Fitting an antibody to a FeoA-like domain

How can an antibody grip a surface where greasy side chains lie among charged and polar ones? It must cover the former while leaving the latter with partners or with water. The target that poses this problem is a ferrous iron transporter FeoA-like domain-containing protein from Actinomycetota, and the binder is an antibody Fv. All structures here, and all changes in binding, come from computation rather than experiment.

Target: MTVATRRTLADLPSGSAAKIITLSQEAPPDVAQRLRHLGFRVGTTVAKLRTAPLGDPAVYRLLGYETALRRHEAAYIEVSEASRAS

Starting design: VH: QVQLVQSGAEVKETGESLNISCKVSGNSSTKLFISWVRQMPGNGLEWMGRIDVDKSKTNYRPSFQGHVTISADKSTSTAYLQWRSLKASDTAMYYCARVRVIDDGETIQPISFGIWGQGTMVTVSS VL: EIVMTQSPLTLPVTPGAPASISCRSSQSLVNKYDFNLLDWYLQKPGQSPQLLIYLASLRASGVPDRFSGSGSGTDFTLKISRVEAEDVGVYYCMQSLKGNDFGQGTRLEIK

Structure prediction before any mutation:
Amino acid sequence: MTVATRRTLADLPSGSAAKIITLSQEAPPDVAQRLRHLGFRVGTTVAKLRTAPLGDPAVYRLLGYETALRRHEAAYIEVSEASRAS
Amino acid sequence: QVQLVQSGAEVKETGESLNISCKVSGNSSTKLFISWVRQMPGNGLEWMGRIDVDKSKTNYRPSFQGHVTISADKSTSTAYLQWRSLKASDTAMYYCARVRVIDDGETIQPISFGIWGQGTMVTVSS
Amino acid sequence: EIVMTQSPLTLPVTPGAPASISCRSSQSLVNKYDFNLLDWYLQKPGQSPQLLIYLASLRASGVPDRFSGSGSGTDFTLKISRVEAEDVGVYYCMQSLKGNDFGQGTRLEIK
């Protein structure tokens, strides 16, 4: 029996992209503010490029630039169904 | 885990007042939105209104505005649905639900009712 | 108010067979971010409603993958790939674009 799990940016496969739905209401305010400042906002398309050799952080592309997020930060970002990054 | 626990079933007469409650247990987030939904016997679901618990700001379905009062107590994370004078047509099951929202920093867009209370049956006899 | 129309209103299904429920809205449910603000709920006998699908196509936490949602604009579909006995109940669509409006419900029955 397979059950659905909440989709976050942390769970996005490398080489995939998704559209940001919302930041989790459980995110600390300062973390949420920083994520929005980096461009992780509702409606933005984000691609996951790769993970660091130790498995964390991961590198994301959005708005024409790249930035890294740790898994626990990316887990606050709910996303749409993944698609292949172009 | 977050749960919504509603007050117990009520048997009332026409003209009486009533206040039923919906308590959110489990610390979840800094923003809490609760909707109330009516289900009359043998009928479907009907949205009544929503409250932003932290700001005590309500939005009603127009047909319910003036007929019920939705309120909340932020300190206890409890929402309320109140009638000043019950009618027989108020006989129904009443659910509360926690509302998920999209917050883009400027506006709030409700998107789903992810967690529901167990329901409060209200029976109003004439 | 957005009118939400479901079909069929009663859906008898042989166990193991697929099921499909249609929901149509009187106006587009697309918001400024191109999200379709349409949910599906199941109310099992004697229980509170539970969220199955949100934003037209996303499964809620804990929902089996035999449930899927599709559609956009004004036309939406819930599909169950293989109906199980535990799927019996009333299915509701709901819009969240302007207040909330539910469809009239589809009662799924095992025949």
């Amino acid at each position: 029996m397979t059950v659905a799990t909440r989709r976050t940016l942390a769970d996005l496969p490398s080489g995939s992209a998704a559209k940001i739905i919302t930041l989790s209401q459980e995110a600390p305010p300062d973390v949420a503010q920083r994520l929005r400042h980096l461009g992780f906002r509702v409606g933005t398309t984000v691609a996951k490029l790769r993970t660091a050799p130790l498995g964390d952080p991961a590198v994301y592309r959005l708005l024409g630039y790249e930035t890294a997020l740790r898994r626990h930060e990316a887990a606050y970002i709910e996303v749409s169904e993944a698609s292949r990054a172009s | 885990q977050v749960q919504l626990v509603q007050s117990g079933a009520e048997v009332k007469e026409t003209g009486e007042s009533l206040n039923i409650s919906c308590k959110v247990s489990g610390n979840s987030s800094t923003k809490l939105f609760i909707s109330w939904v009516r289900q009359m016997p043998g009928n479907g679901l009907e949205w009544m209104g929503r409250i932003d618990v932290d700001k005590s700001k309500t939005n009603y379905r127009p047909s319910f505005q003036g007929h019920v009062t939705i309120s909340a107590d932020k300190s206890t994370s409890t929402a309320y649905l109140q009638w000043r004078s019950l009618k027989a047509s108020d006989t129904a099951m009443y659910y509360c639900a926690r509302v998920r929202v999209i917050d883009d920093g400027e506006t709030i867009q409700p998107i789903s009712f992810g967690i529901w209370g167990q329901g409060t049956m209200v029976t109003v006899s004439s | 108010e957005i009118v939400m129309t479901q079909s069929p209103l009663t859906l008898p299904v042989t166990p193991g067979a697929p099921a499909s429920i249609s929901c149509r809205s009187s106006q587009s449910l697309v918001n400024k971010y191109d999200f379709n603000l349409l949910d599906w709920y199941l109310q099992k006998p004697g229980q509170s409603p539970q969220l199955l699908i949100y934003l037209a196509s996303l499964r809620a936490s804990g929902v089996p993958d035999r449930f899927s949602g599709s559609g956009s604009g004004t036309d939406f579909t819930l599909k169950i790939s293989r109906v199980e006995a535990e799927d019996v109940g009333v299915y509701y669509c709901m819009q969240s674009l302007k207040g909330n409006d539910f469809g009239q419900g589809t009662r799924l029955e095992i025949k």

Numbering runs sequentially along each chain and follows no antibody scheme. At the outset, the heavy-chain loops meet target Gln25, Val42 and Glu78, while light-chain contacts include target Lys19, Ile21, Val42 and Glu78.

Problem: What do the heavy-chain replacements I102Y and D104Q, both in CDR-H3, do to the starting design?

Solution: The mutant is far inferior by the score. Heavy-chain Ile102 and Asp104 both rest against target Val42, but with tyrosine and glutamine no reliable binding arrangement emerges. Added bulk or the lost negative charge could be responsible, and this pair cannot separate them.

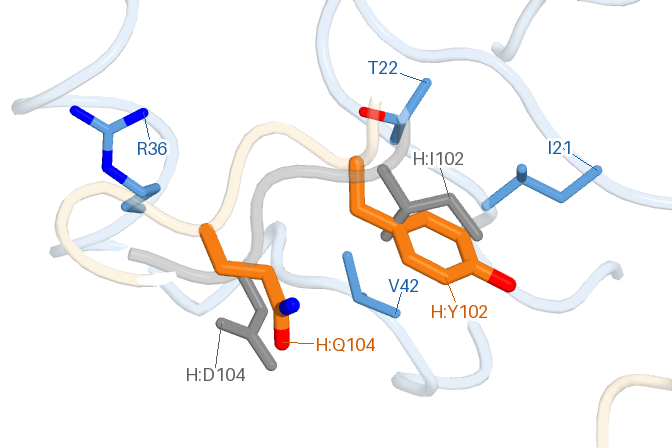
Heavy-chain I102Y and D104Q near target Ile21, Thr22, Arg36 and Val42, with old side chains gray, new ones orange and target residues blue. Throughout, dashed lines are the polar contacts of just the one model drawn; the discussion ignores those that don't recur across predictions.

Problem: How does light-chain F35L, in CDR-L1, compare with the starting design?

Solution: It is predicted to be highly damaging. Light-chain Phe35 lies against target Lys19 and Ile21, whereas the leucine mutant cannot be placed with confidence. Leucine is also hydrophobic, so the broad, flat ring probably matters for covering these strand residues.

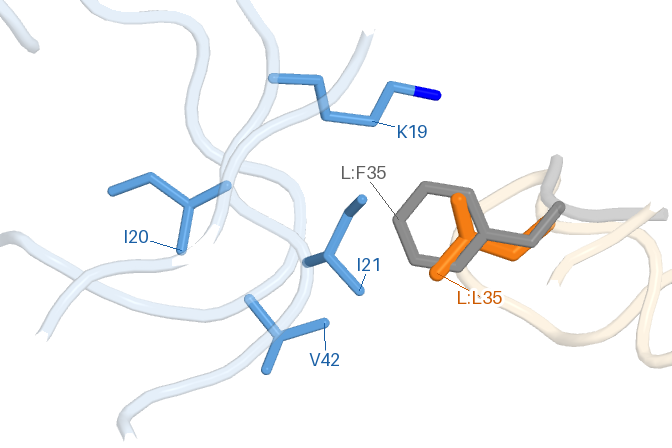
Light-chain F35L with target Lys19, Ile20, Ile21 and Val42.

Problem: What happens when the starting design receives heavy-chain I102M alone?

Solution: This replacement is predicted to be advantageous, and the mutant becomes the best design so far. Isoleucine packs on target Val42, while methionine reaches both Val42 and Ile21. Its longer, unbranched side chain may bend to follow this hydrophobic patch.

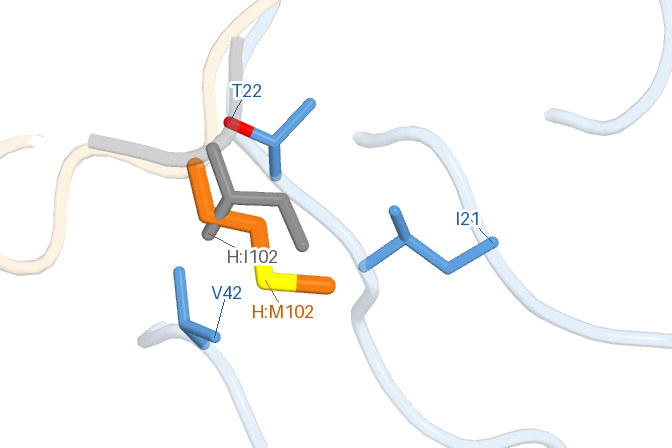
Heavy-chain I102M with target Ile21, Thr22 and Val42.

Problem: With heavy-chain Met102 in place, what is the effect of light-chain Y33T in CDR-L1?

Solution: By the score, the mutant is inferior to the best design so far. Light-chain Tyr33 covers target Val42 and Gly43, and its backbone hydrogen bonds to target Lys19. Threonine keeps that bond and the Val42 contact but misses Gly43. Light-chain Asp34 gains a backbone bond to Lys19, which apparently cannot make up for the smaller covered surface. Tyrosine stays.

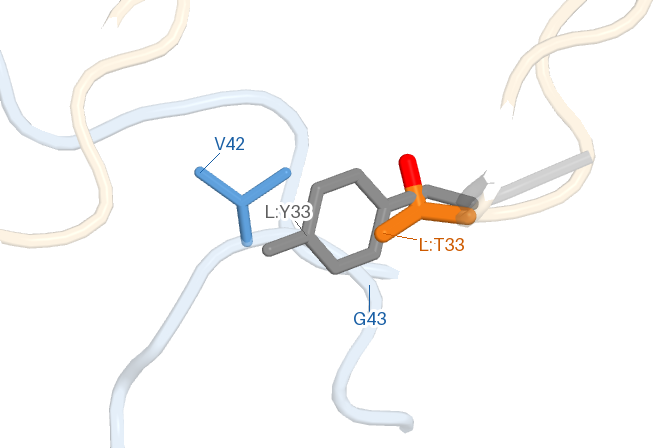
Light-chain Y33T with target Val42 and Gly43.

Problem: How does the best design so far respond to heavy-chain M102F?

Solution: The replacement is predicted to be severely damaging, so methionine remains. Its contacts with target Ile21 and Val42 give way to a complex with no dependable geometry. A rigid ring may be unable to settle where a flexible chain can.

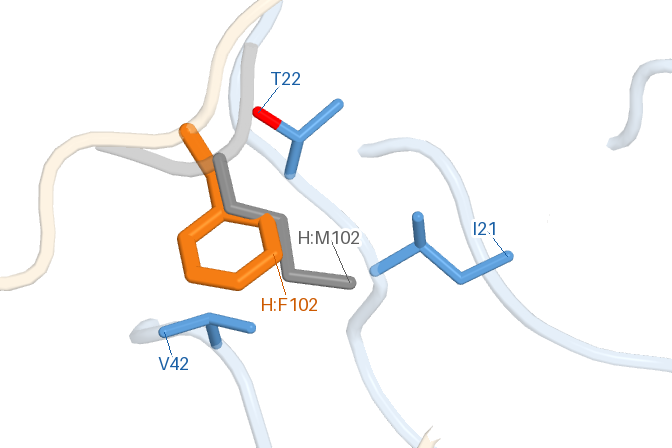
Heavy-chain M102F with target Ile21, Thr22 and Val42.

Problem: What follows from light-chain L55I, which moves a side-chain branch in CDR-L2?

Solution: It is predicted to be tolerated, with no real gain, and is not kept. Both isomers pack on target Ile21, and the mutant adds packing between light-chain Tyr54 and target Glu78. Either shape seems to supply the hydrophobic surface needed here.

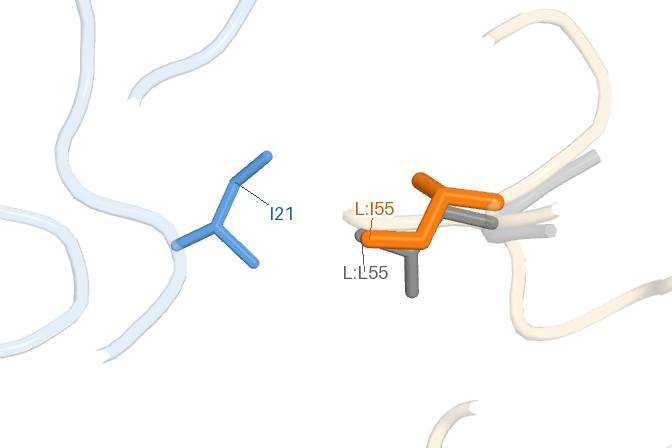
Light-chain L55I with target Ile21.

Problem: How does heavy-chain M102Y, which brings a ring and a hydroxyl, fare against the best design so far?

Solution: It is greatly inferior by the score and is set aside. Methionine spans target Ile21 and Val42, but the position of the tyrosine mutant on the target is uncertain. Since phenylalanine behaves likewise, the ring is a likelier cause than the hydroxyl.

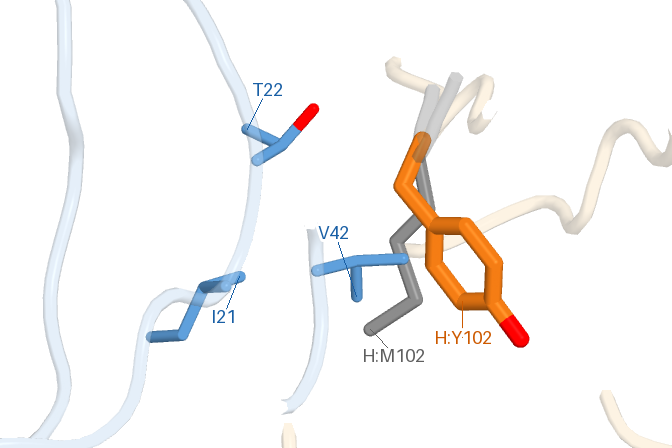
Heavy-chain M102Y with target Ile21, Thr22 and Val42.

Problem: What comes of combining heavy-chain V99A in CDR-H3 with light-chain V30L in CDR-L1?

Solution: The pair is predicted to be advantageous, and both enter the best design so far. Heavy-chain Val99 only grazes target Gln25, and alanine makes no lasting contact; nor does either residue at light-chain position 30. Elsewhere, light-chain Leu58 gains packing on target Ser80, and heavy-chain Ser29 loses it on Gln25. These contacts do not explain the gain, and neither replacement can be credited alone.

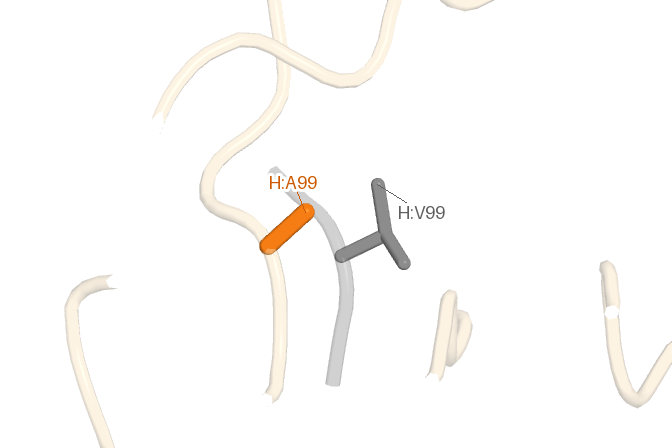
Heavy-chain V99A, with no target residue near enough to draw.

Problem: What does light-chain F35R, which introduces a positive charge, do to this design?

Solution: Heavy damage to binding is predicted, and phenylalanine is retained. The ring now covers target Lys19, Ile20 and Ile21, while arginine leaves no trustworthy arrangement. Repulsion from Lys19 may contribute, but neutral leucine also does badly, so loss of the ring is the simpler inference.

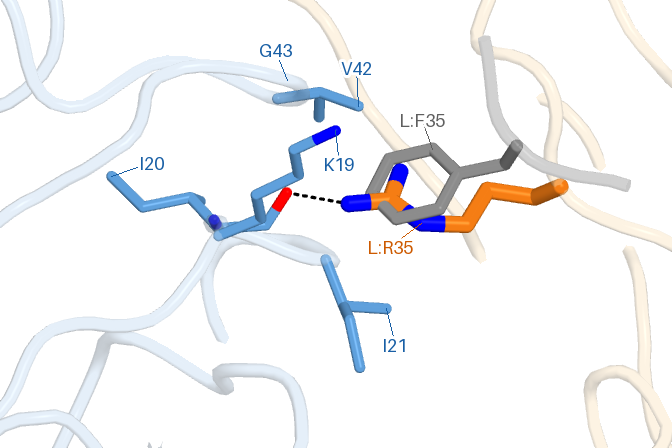
Light-chain F35R with target Lys19, Ile20, Ile21, Val42 and Gly43.

Problem: How does heavy-chain M102L, an exchange of similarly sized side chains, turn out?

Solution: The score makes it far inferior to the best design so far. In that design methionine packs on target Val42 only, and leucine trades this for Ile21. Branching may steer the side chain away from Val42, although this swap hardly explains so large a loss. Methionine stays.

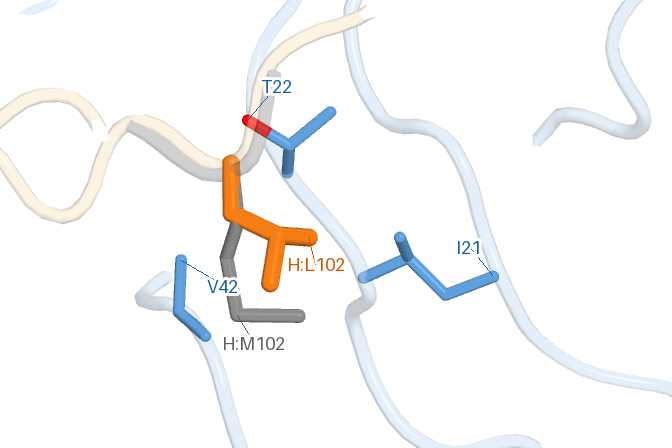
Heavy-chain M102L with target Ile21, Thr22 and Val42.

Problem: What is the result of heavy-chain P110V, further along CDR-H3?

Solution: The mutant is superior by the score and becomes the best design so far. Neither proline nor valine holds a steady contact, yet the antibody shifts on the target. The backbones of heavy-chain Ala99 and Val101 gain hydrogen bonds to target Gln25 and Thr22, respectively, and heavy-chain Arg100 packs on target Arg6. In exchange, Val101 stops packing on Gln25, and heavy-chain Asp103 loses its backbone bond to Thr22 and its salt bridge with target Arg36. Removing proline's backbone constraint plausibly lets the loop settle differently.

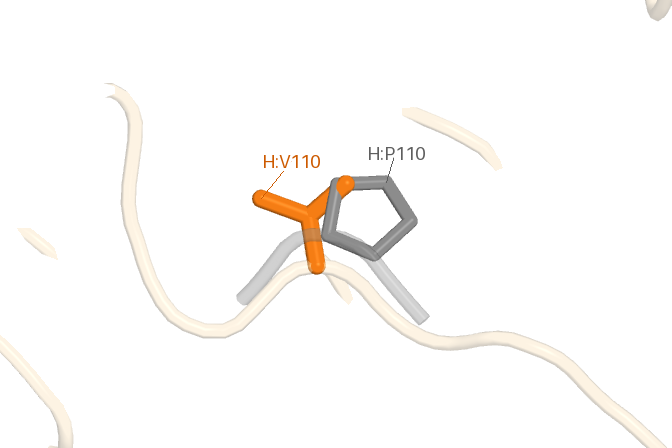
Heavy-chain P110V, with no target residue close enough to show.

Problem: With heavy-chain Val110 carried forward, what do light-chain Y54F in the framework and A60S in CDR-L2 do together?

Solution: They are predicted to be damaging, and neither is adopted. Light-chain Tyr54 hydrogen bonds to target Glu78, which phenylalanine cannot do without a hydroxyl. Light-chain Ala60 merely brushes target Ala4, and serine has no stable contact. The missing hydrogen bond is a plausible cause, though the replacements are not tested separately.

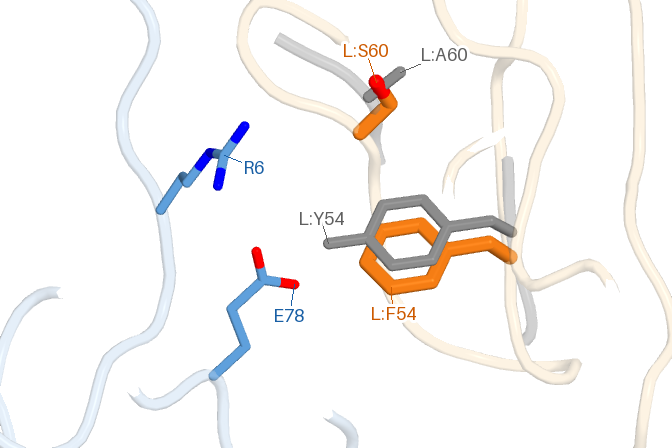
Light-chain Y54F and A60S with target Arg6 and Glu78.

Problem: How does a mutant with heavy-chain I111F in CDR-H3 and light-chain L58N in CDR-L2 compare?

Solution: It is inferior by the score, leaving the best design so far unchanged. Heavy-chain Ile111 packs on target Thr22, whereas phenylalanine meets Ile21. Light-chain Leu58 skims Ile21, while asparagine packs on target Ser80 and bonds to the backbone of Glu81.

The antibody also moves. Heavy-chain Gln1, Ser29 and Asp103 gain contacts with target Val3, Gln25 and Thr22, respectively. However, heavy-chain Ala99 and Val101 lose their backbone bonds to Gln25, and heavy-chain Arg100 leaves target Arg6. These losses may outweigh the gains, but cannot be assigned to either replacement.

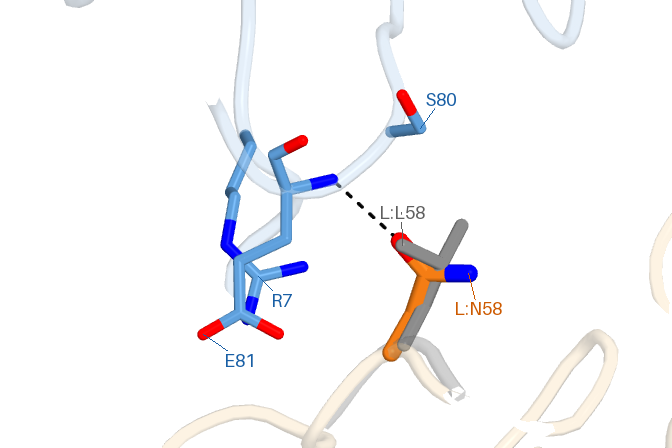
Light-chain L58N with target Arg7, Ser80 and Glu81, the old binder superimposed on the new pose.

Problem: What does heavy-chain M102Y do in the design that now carries heavy-chain Ala99 and Val110 and light-chain Leu30?

Solution: The replacement is predicted to be damaging, though less so than before, and is dropped. This time tyrosine finds a place against target Thr22 and Val42, where methionine touches only Val42. The extra contact does not explain the loss; the ring may simply fit awkwardly.

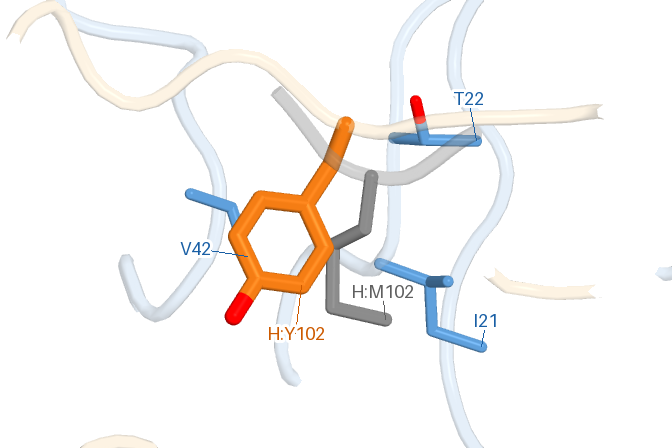
Heavy-chain M102Y in the Val110 design, with target Ile21, Thr22 and Val42.

Problem: What is the effect of heavy-chain F33L in CDR-H1?

Solution: The mutant is about level with the best design so far by the score, and phenylalanine stays. Both side chains make only glancing contact with target Gln25, so this ring probably contributes little to the interface.

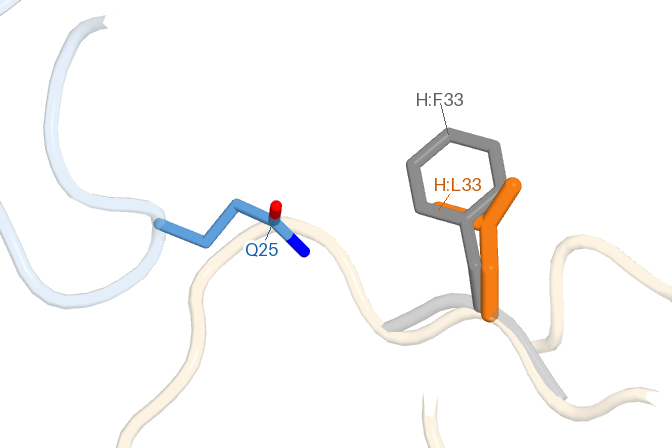
Heavy-chain F33L with target Gln25.

Problem: How does heavy-chain M102F fare in the design carrying Val110?

Solution: It is predicted to be strongly damaging and is not kept. Phenylalanine adds target Ile21 to the Val42 contact that methionine makes. However, heavy-chain Lys31 no longer packs on target Gln25, and heavy-chain Ala99 loses its backbone bond there. Accommodating the ring may disturb the neighboring loops, so touching more of the patch is not enough.

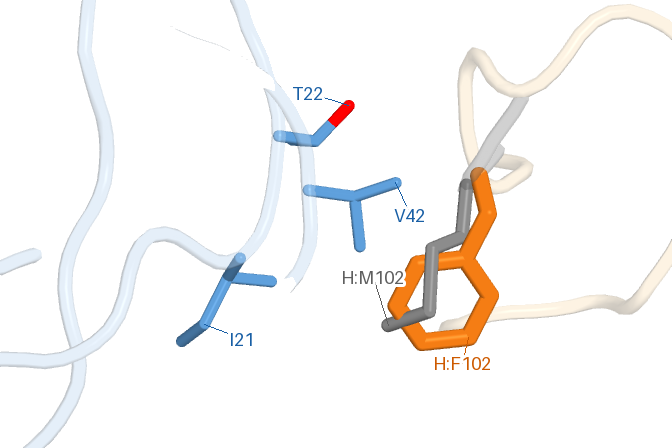
Heavy-chain M102F in the Val110 design, with target Ile21, Thr22 and Val42.

The best design overall carries heavy-chain V99A, I102M and P110V with light-chain V30L. It is far superior to the starting design by the score, and its interface is predicted with confidence.

Final design: VH: QVQLVQSGAEVKETGESLNISCKVSGNSSTKLFISWVRQMPGNGLEWMGRIDVDKSKTNYRPSFQGHVTISADKSTSTAYLQWRSLKASDTAMYYCARARVMDDGETIQVISFGIWGQGTMVTVSS VL: EIVMTQSPLTLPVTPGAPASISCRSSQSLLNKYDFNLLDWYLQKPGQSPQLLIYLASLRASGVPDRFSGSGSGTDFTLKISRVEAEDVGVYYCMQSLKGNDFGQGTRLEIK

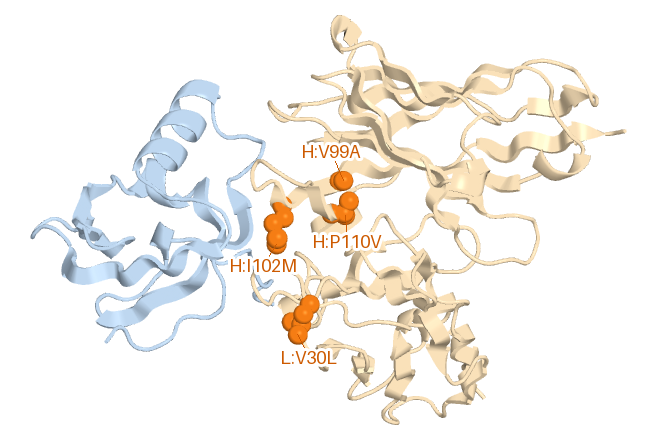
The whole final complex, with the target pale blue, the binder pale orange and side chains that differ from the start as orange spheres.

What, then, does this target want? The predictions favor hydrophobic cover over its Ile21 and Val42 patch: a phenylalanine ring at light-chain 35, a broad tyrosine at light-chain 33, leucine or isoleucine at light-chain 55, and slender, flexible methionine at heavy-chain 102.

Around that patch, the favored model pairs target Glu78 with the hydroxyl of light-chain Tyr54 and the charge of heavy-chain Arg100. Target Gln25 takes backbone hydrogen bonds from heavy-chain Thr30, Lys31, Ala99 and Val101, and target Thr22 meets heavy-chain Val101 and Ile111. Positions that offer little side-chain contact also count: the predictions favor valine over proline at heavy-chain 110, and heavy-chain Ala99 together with light-chain Leu30.

They argue against rings or leucine at heavy-chain 102, against giving up the rings at light-chain 33 and 35, and, more tentatively, against changes that cost the hydrogen bonds to target Gln25 or Glu78.